# Notebook: a nanobody against the cation transport regulator ChaB

The target was the cation transport regulator ChaB from *Janthinobacterium*; the sequence used may be one domain of it. The binder was a nanobody of 114 residues. Nothing here was tested at the bench: both the structures and the effects of mutations were computed by a structure prediction model.

Target sequence: MNKQTEATAEERELIFQRSLSYRQAEKDLQGARDGEGEEAAKAAHKAARNKWRDATDQVARKYEVPRREPP

Starting nanobody: DVQLQESGGGLVQAGGSLRLSCAASGSISSIFFIGWWRQAPGKEREFVARINPAGSTKLADSVKGRFTISIDSAENTLALQMNRLKPEDTAVYYCFALTLRQYWGQGTQVTVSS

The predicted pose of the binder on its target:
Amino acid sequence: MNKQTEATAEERELIFQRSLSYRQAEKDLQGARDGEGEEAAKAAHKAARNKWRDATDQVARKYEVPRREPP
Amino acid sequence: DVQLQESGGGLVQAGGSLRLSCAASGSISSIFFIGWWRQAPGKEREFVARINPAGSTKLADSVKGRFTISIDSAENTLALQMNRLKPEDTAVYYCFALTLRQYWGQGTQVTVSS
């Protein structure tokens, strides 16, 4: 197992947890629509999406390294 | 669980086009990222293109301007449009998806003749 060229279980779990946080932030924004706190909910939604994207992109780069072995 | 099935490979003359598809069984919304990798005989497997549902795409420098990656969410399929194909694009093309597990398709052969 080559941890430098594949996502670790910890990395996959982090991406998963951030996807859940994004889905919760999406629900929170829907609940705050047209009301008090909408701007804070929008900011939190955007931040959660950015955290999810960044963790995912970081891990994806591991799979961009050329490798001799076929899949 | 995700199963990936590639299609659309074949033989094409240099300068031609092909469109690859990767059909995913299961929920495409659970995928962290999905994309295309390729490997020619005797060469290293190399990245071609990927999409993240969180809003980013990336293509390898060698295919920018010639290849386009997209998702058809109604059909749960990933597509790779390959234009202006060159003999050096000859390879087996693999679909790959990362979720909490990793999934590779079986590959589809693309052969570009001069």

Residues are numbered sequentially along each chain, not by an antibody scheme. In the starting model, all three CDRs and part of the framework met the target. In CDR1, Phe32 lay against the target's Arg12, Ile15 and Phe16, while Phe33 covered Thr56, Ala60 and Tyr63. In CDR2, Arg50 formed salt bridges with the target's Asp57 and Glu64, Lys58 formed another with Glu64, and Pro53 and Ala54 rested on Trp52. In CDR3, Phe96, Leu98 and Gln102 gathered around the target's Tyr63, with Leu100 beside Arg12 and Phe16. Framework residues, among them Trp37, Gln39, Glu44 and Arg45, held the target's C-terminal stretch from Tyr63 to Pro71.

Each step below was made on the baseline, meaning the best design so far, and was compared with it.

Step 1. The mutation R50L/N52D/L100F was predicted to weaken binding greatly, so the starting design stayed the baseline. In CDR2, Arg50 had paired with the target's Asp57 and Glu64, and Asn52 had hydrogen-bonded to Asp57; in CDR3, Leu100 had touched Arg12 and Phe16. The model could not place the variant reliably, so its new contacts are unknown. A likely factor is charge: the mutation removed a positive side chain and added a negative one facing an acidic patch. The three changes were not separated.

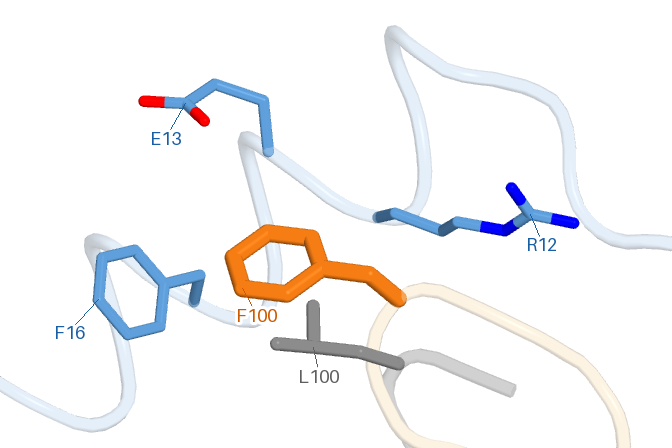
Close-up of L100F with the old side chain in gray, the new one in orange and the target's Arg12, Glu13 and Phe16 in blue. The close-ups each come from a single predicted structure, whose polar contacts are dashed; the text goes by what most predictions agree on, which may be fewer bonds.

Step 2. With S56H/L100Y/Q102F, predicted affinity fell sharply, and the baseline did not change. Ser56 in CDR2 had hydrogen-bonded to the target's Asp57. In CDR3, Leu100 had sat on Arg12 and Phe16, while Gln102 had both hydrogen-bonded to Tyr63 and lain against it. No trustworthy placement came back for the variant. Phenylalanine at 102 cannot make a side-chain hydrogen bond, which may have contributed, but the share of each mutation is unknown.

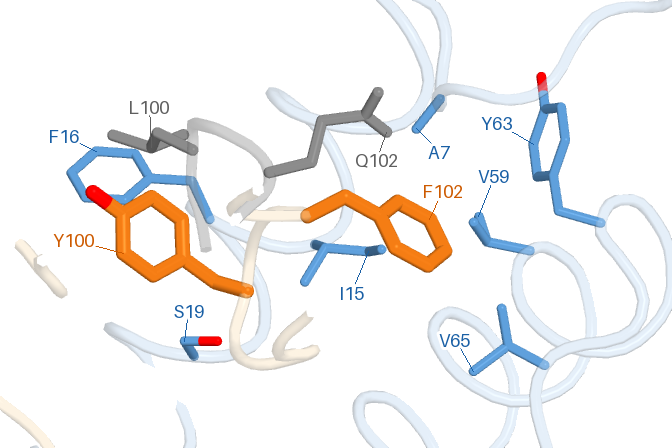
Close-up of Q102F and L100Y, with the target's Ala7, Ile15, Phe16, Ser19, Val59, Tyr63 and Val65.

Step 3. The single mutation Q102D was predicted to strengthen binding, and it became the new baseline. At the end of CDR3, Gln102 had hydrogen-bonded to the target's Tyr63 and lain against it. Asp102 kept both contacts and added a salt bridge with Arg12, although it also came near the like-charged Glu6. The backbone of the neighboring Thr99 gained a hydrogen bond to Arg12. The gain probably reflects the new negative charge meeting the target's arginine.

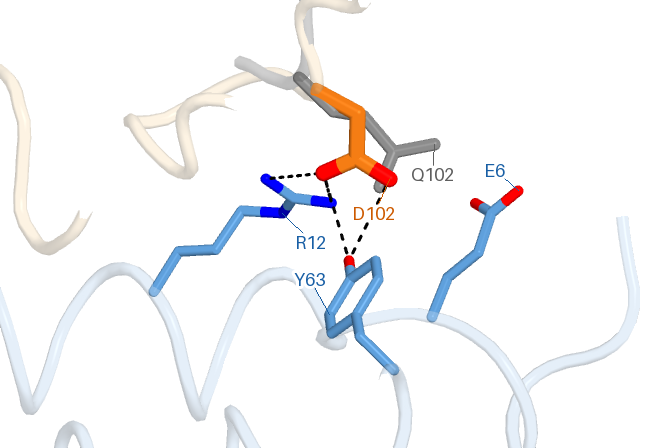
Close-up of Q102D, with the target's Glu6, Arg12 and Tyr63.

Step 4. L98V, a single mutation in CDR3, was predicted to diminish binding by a large margin; the step 3 design remained the baseline. Leu98 had rested on the target's Tyr63, and Val98 still did. Farther away, Gln39 lost its contact with Pro70, and Lys58 lost its salt bridge with Glu64. Valine is smaller than leucine and may fill the space less well, but the listed contacts do not show why the fall was so large.

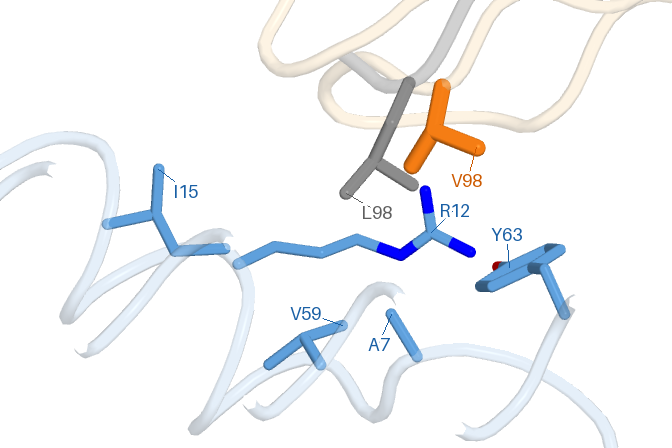
Close-up of L98V, with the target's Ala7, Arg12, Ile15, Val59 and Tyr63.

Step 5. I34M/K58R/L98V was also predicted to weaken binding greatly, leaving the baseline as it was. Residue 34, in CDR1, had no lasting target contact before or after. Arg58, in CDR2, kept the salt bridge and the packing that Lys58 had made with the target's Glu64, and Val98 stayed against Tyr63. Phe33 gained Val59 and Trp37 gained Arg67, but Gln39 lost both its hydrogen bond to the backbone of Arg68 and its contact with Pro70, and Glu44 lost Arg67. L98V alone had already brought a large predicted fall, so it may account for much of this one.

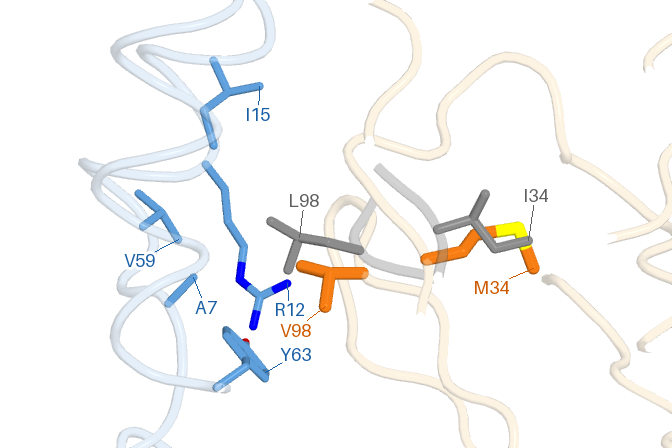
Close-up of L98V and I34M, with the target's Ala7, Arg12, Ile15, Val59 and Tyr63.

Step 6. For F96Y, alone in CDR3, predicted affinity fell steeply and the baseline held. Phe96 had lain against the target's Tyr63. The change adds only a hydroxyl group to the ring, yet the model no longer settled on a dependable arrangement. This contact may tolerate added polarity poorly, though without a reliable model that remains a guess.

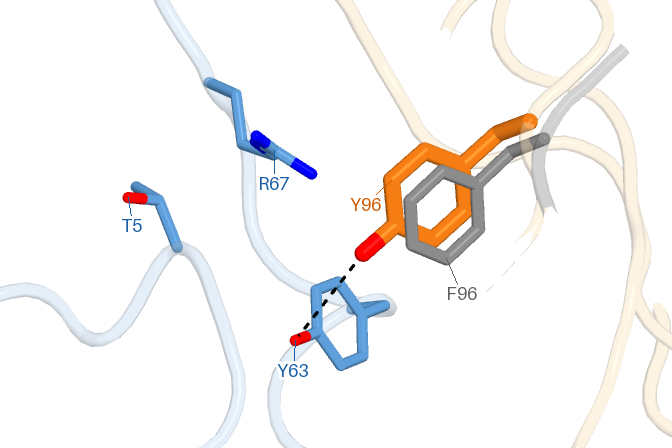
Close-up of F96Y, with the target's Thr5, Tyr63 and Arg67.

Step 7. N52G/T99S/D102R was predicted to weaken binding greatly, and the step 3 design was kept. Asn52, in CDR2, had only brushed the target's Arg53 and Thr56. In CDR3, Thr99 had bonded to Arg12 through its backbone, and Asp102 had formed a salt bridge with Arg12 while also engaging Tyr63. The variant's placement was unreliable. D102R reversed the charge facing Arg12, a plausible cause of trouble, but the other two mutations were not tested apart from it.

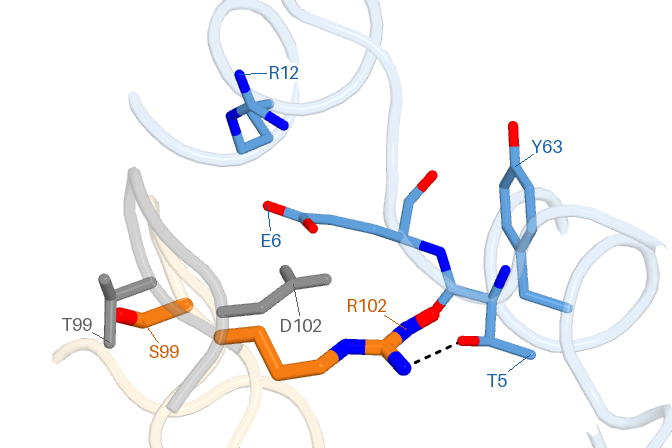
Close-up of D102R and T99S, with the target's Thr5, Glu6, Arg12 and Tyr63.

Step 8. N52W/T99W/D102H, at the same three positions, was predicted to diminish binding severely, with no change of baseline. The old contacts were those of step 7: slight ones at 52, a backbone hydrogen bond to the target's Arg12 at 99, and the salt bridge and Tyr63 contacts at 102. Again the new contacts could not be read. Histidine lacks aspartate's firm negative charge, so a weakened pairing with Arg12 is one possible reason; the two bulky tryptophans may matter as well.

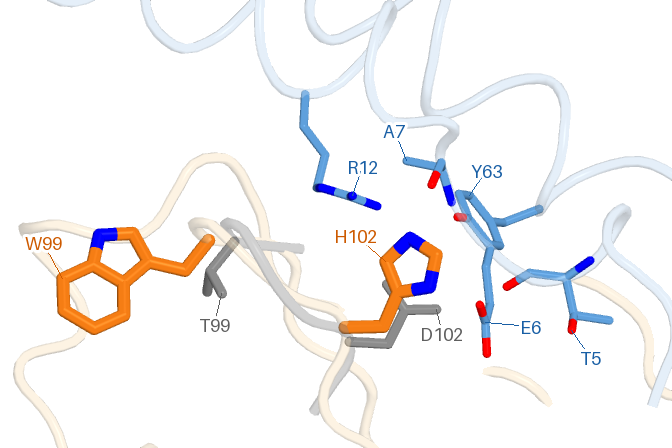
Close-up of D102H and T99W, with the target's Thr5, Glu6, Ala7, Arg12 and Tyr63.

Step 9. N52A/A54L/T99S was predicted to boost binding, and it replaced the step 3 design as the baseline. In CDR2, Ala52 gave up the faint contacts of Asn52, while Leu54 reached the target's Tyr22, Arg49 and Trp52, where Ala54 had met only Arg49. In CDR3, Ser99 kept the backbone hydrogen bond to Arg12. Ser56 lost its contact with Arg53, and Leu100 lost its backbone hydrogen bond to Arg12. The larger hydrophobic side chain at 54 is a reasonable explanation, but the mutations were not separated.

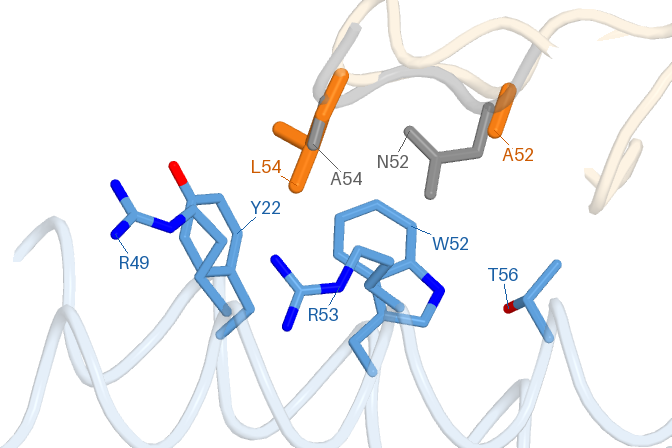
Close-up of A54L and N52A, with the target's Tyr22, Arg49, Trp52, Arg53 and Thr56.

Step 10. L98V, now made on the step 9 design, was predicted to weaken binding, though less severely than in step 4; the baseline stayed. Both the old leucine and the new valine touched the target's Tyr63. Phe33 gained a contact with Tyr63, while Gln39 lost Pro70 and Lys58 lost its salt bridge with Glu64. Valine's smaller size remains the simplest suggestion.

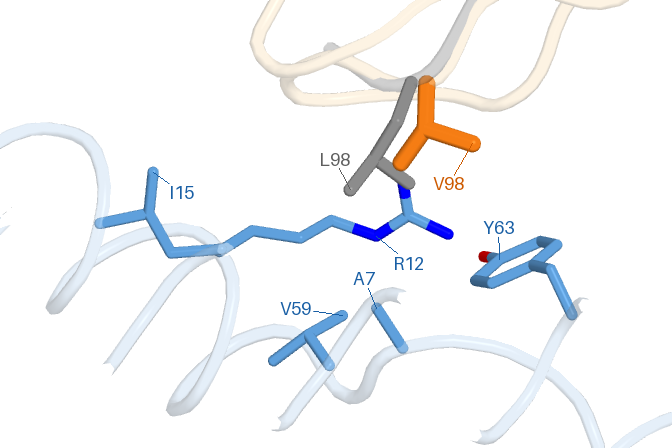
Close-up of L98V, with the target's Ala7, Arg12, Ile15, Val59 and Tyr63.

Step 11. F32Y/F33Y/R50E brought a large drop in predicted affinity, so the step 9 design was retained. In CDR1, Phe32 had covered the target's Arg12, Ile15 and Phe16, and Phe33 had covered Thr56 and Ala60. In CDR2, Arg50 had paired with Asp57 and Glu64. No usable placement emerged. Glutamate at 50 would face those two acids with the same charge, a likely source of repulsion, while the effect of the tyrosines is unresolved.

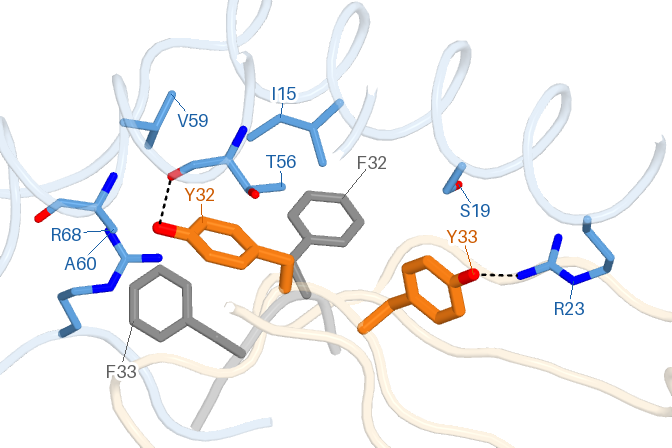
Close-up of F32Y and F33Y, with the target's Ile15, Ser19, Arg23, Thr56, Val59, Ala60 and Arg68.

Step 12. F32R/L100R/R101S was predicted to diminish binding greatly, and the baseline was unchanged. Phe32 had lain on the target's Arg12, Ile15 and Phe16; in CDR3, Leu100 had made slight contact with Arg12, and Arg101 had bonded to it through its backbone. The variant could not be placed with confidence. Two new arginines near the target's Arg12 probably brought unfavorable like charges together.

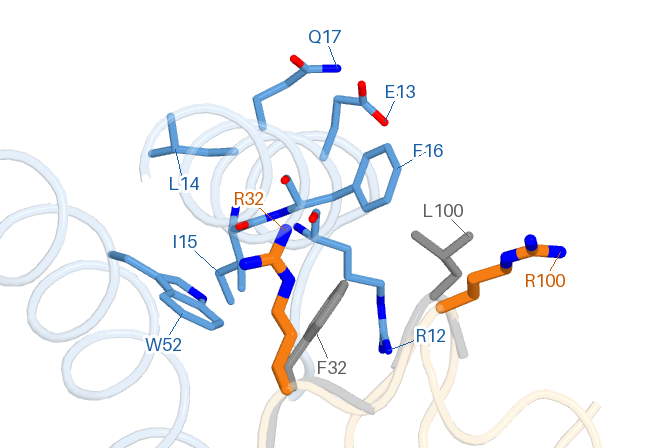
Close-up of F32R and L100R, the variant laid onto the earlier design's pose, with the target's Arg12, Glu13, Leu14, Ile15, Phe16, Gln17 and Trp52.

Step 13. K58R, a single mutation in CDR2, left predicted affinity about the same, and the step 9 design stayed the baseline. Lys58 had both lain against the target's Glu64 and formed a salt bridge with it; Arg58 kept the salt bridge but not the packing. Both side chains are positively charged, which fits the neutral result.

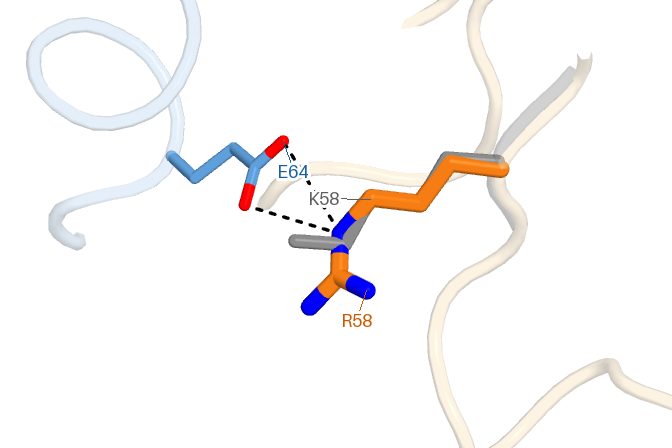
Close-up of K58R, with the target's Glu64.

Step 14. F33M/F96N/L100R was predicted to weaken binding greatly, and the baseline was kept. Phe33 had covered the target's Thr56 and Ala60, Phe96 had sat on Tyr63, and Leu100 had grazed Arg12. The new arrangement was too uncertain to interpret. Replacing two aromatic rings probably cost hydrophobic contact, but the three effects cannot be divided.

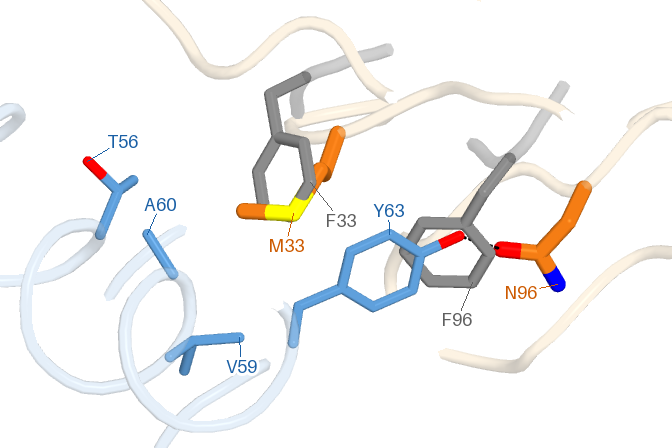
Close-up of F33M and F96N, with the target's Thr56, Val59, Ala60 and Tyr63.

Step 15. I34M/P53L/S99G was predicted to weaken binding, to a plain rather than a large degree, and the baseline stood. Residue 34 again had no lasting target contact. In CDR2, Pro53 had rested on the target's Trp52, a contact Leu53 did not keep. In CDR3, Gly99 preserved the backbone hydrogen bond to Arg12. The lost Trp52 contact may explain part of the fall, but the mutations came together.

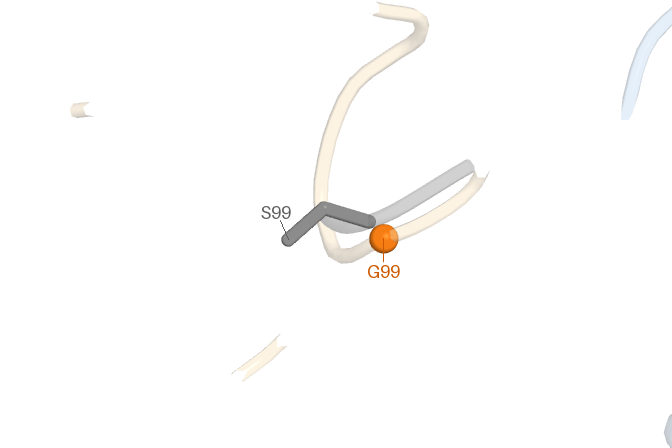
Close-up of S99G, with no target residue close enough to be drawn.

Step 16. F32V/L54I/S99Y was predicted to diminish binding greatly, so the step 9 design remained the baseline. Val32 kept the target's Ile15 and gained Thr56, but lost Arg12 and Phe16. Ile54 lost Tyr22, kept Arg49 and Trp52, and gained Arg53, including a hydrogen bond from its backbone. Tyr99 kept its backbone hydrogen bond to Arg12. Elsewhere, Phe33 exchanged Thr56 for Tyr63, Ser56 gained a hydrogen bond to Asp57, and Leu98 gained Ala7, while Pro53 lost Trp52 and Arg101 lost its backbone hydrogen bond to Arg12. The smaller, non-aromatic side chain at 32 may have cost contact, though no single mutation can be blamed.

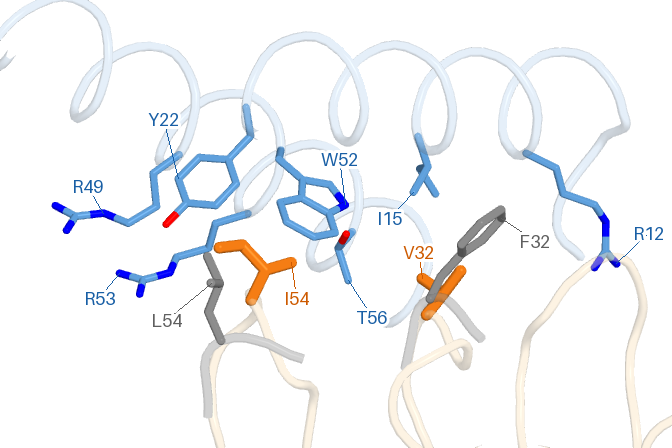
Close-up of L54I and F32V, with the target's Arg12, Ile15, Tyr22, Arg49, Trp52, Arg53 and Thr56.

The best design overall was the one from step 9, which carries N52A, A54L, T99S and Q102D and is predicted to bind better than the start.

Final nanobody: DVQLQESGGGLVQAGGSLRLSCAASGSISSIFFIGWWRQAPGKEREFVARIAPLGSTKLADSVKGRFTISIDSAENTLALQMNRLKPEDTAVYYCFALSLRDYWGQGTQVTVSS

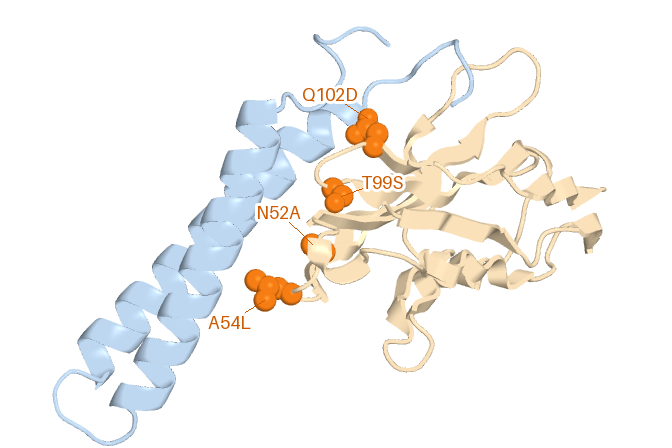
The whole final complex, with the target in pale blue, the binder in pale orange and the side chains that differ from the start as orange spheres.

For this target, the predictions favor a binder that matches charge on two sides and keeps hydrophobic side chains between them. Position 102 has the clearest support: aspartate, facing the target's Arg12 and Tyr63, improved on glutamine by itself, while phenylalanine, arginine and histidine appeared only in failing combinations. Facing Asp57 and Glu64, a positive charge at 50 seems wise, since leucine and glutamate both accompanied large predicted losses, though never alone. At 58, lysine and arginine were nearly interchangeable.

Around the target's Tyr63, the predictions favor phenylalanine at 96 and leucine at 98; tyrosine at 96 and valine at 98 were each unfavorable alone. Phenylalanine at 32 and 33 and leucine at 100 also look worth keeping, but their replacements were tested only in groups. A leucine at 54, near Tyr22, Arg49 and Trp52, came with a predicted gain, and proline at 53 is the safer choice beside Trp52; neither effect was isolated. At 99, serine was accepted in the best design, and the backbone hydrogen bond to Arg12 survived even in variants that fared worse, so that bond alone does not secure a good result. Overall, the things to avoid are added positive charge near Arg12, negative charge near Asp57 and Glu64, and trimmed or more polar side chains against Tyr63.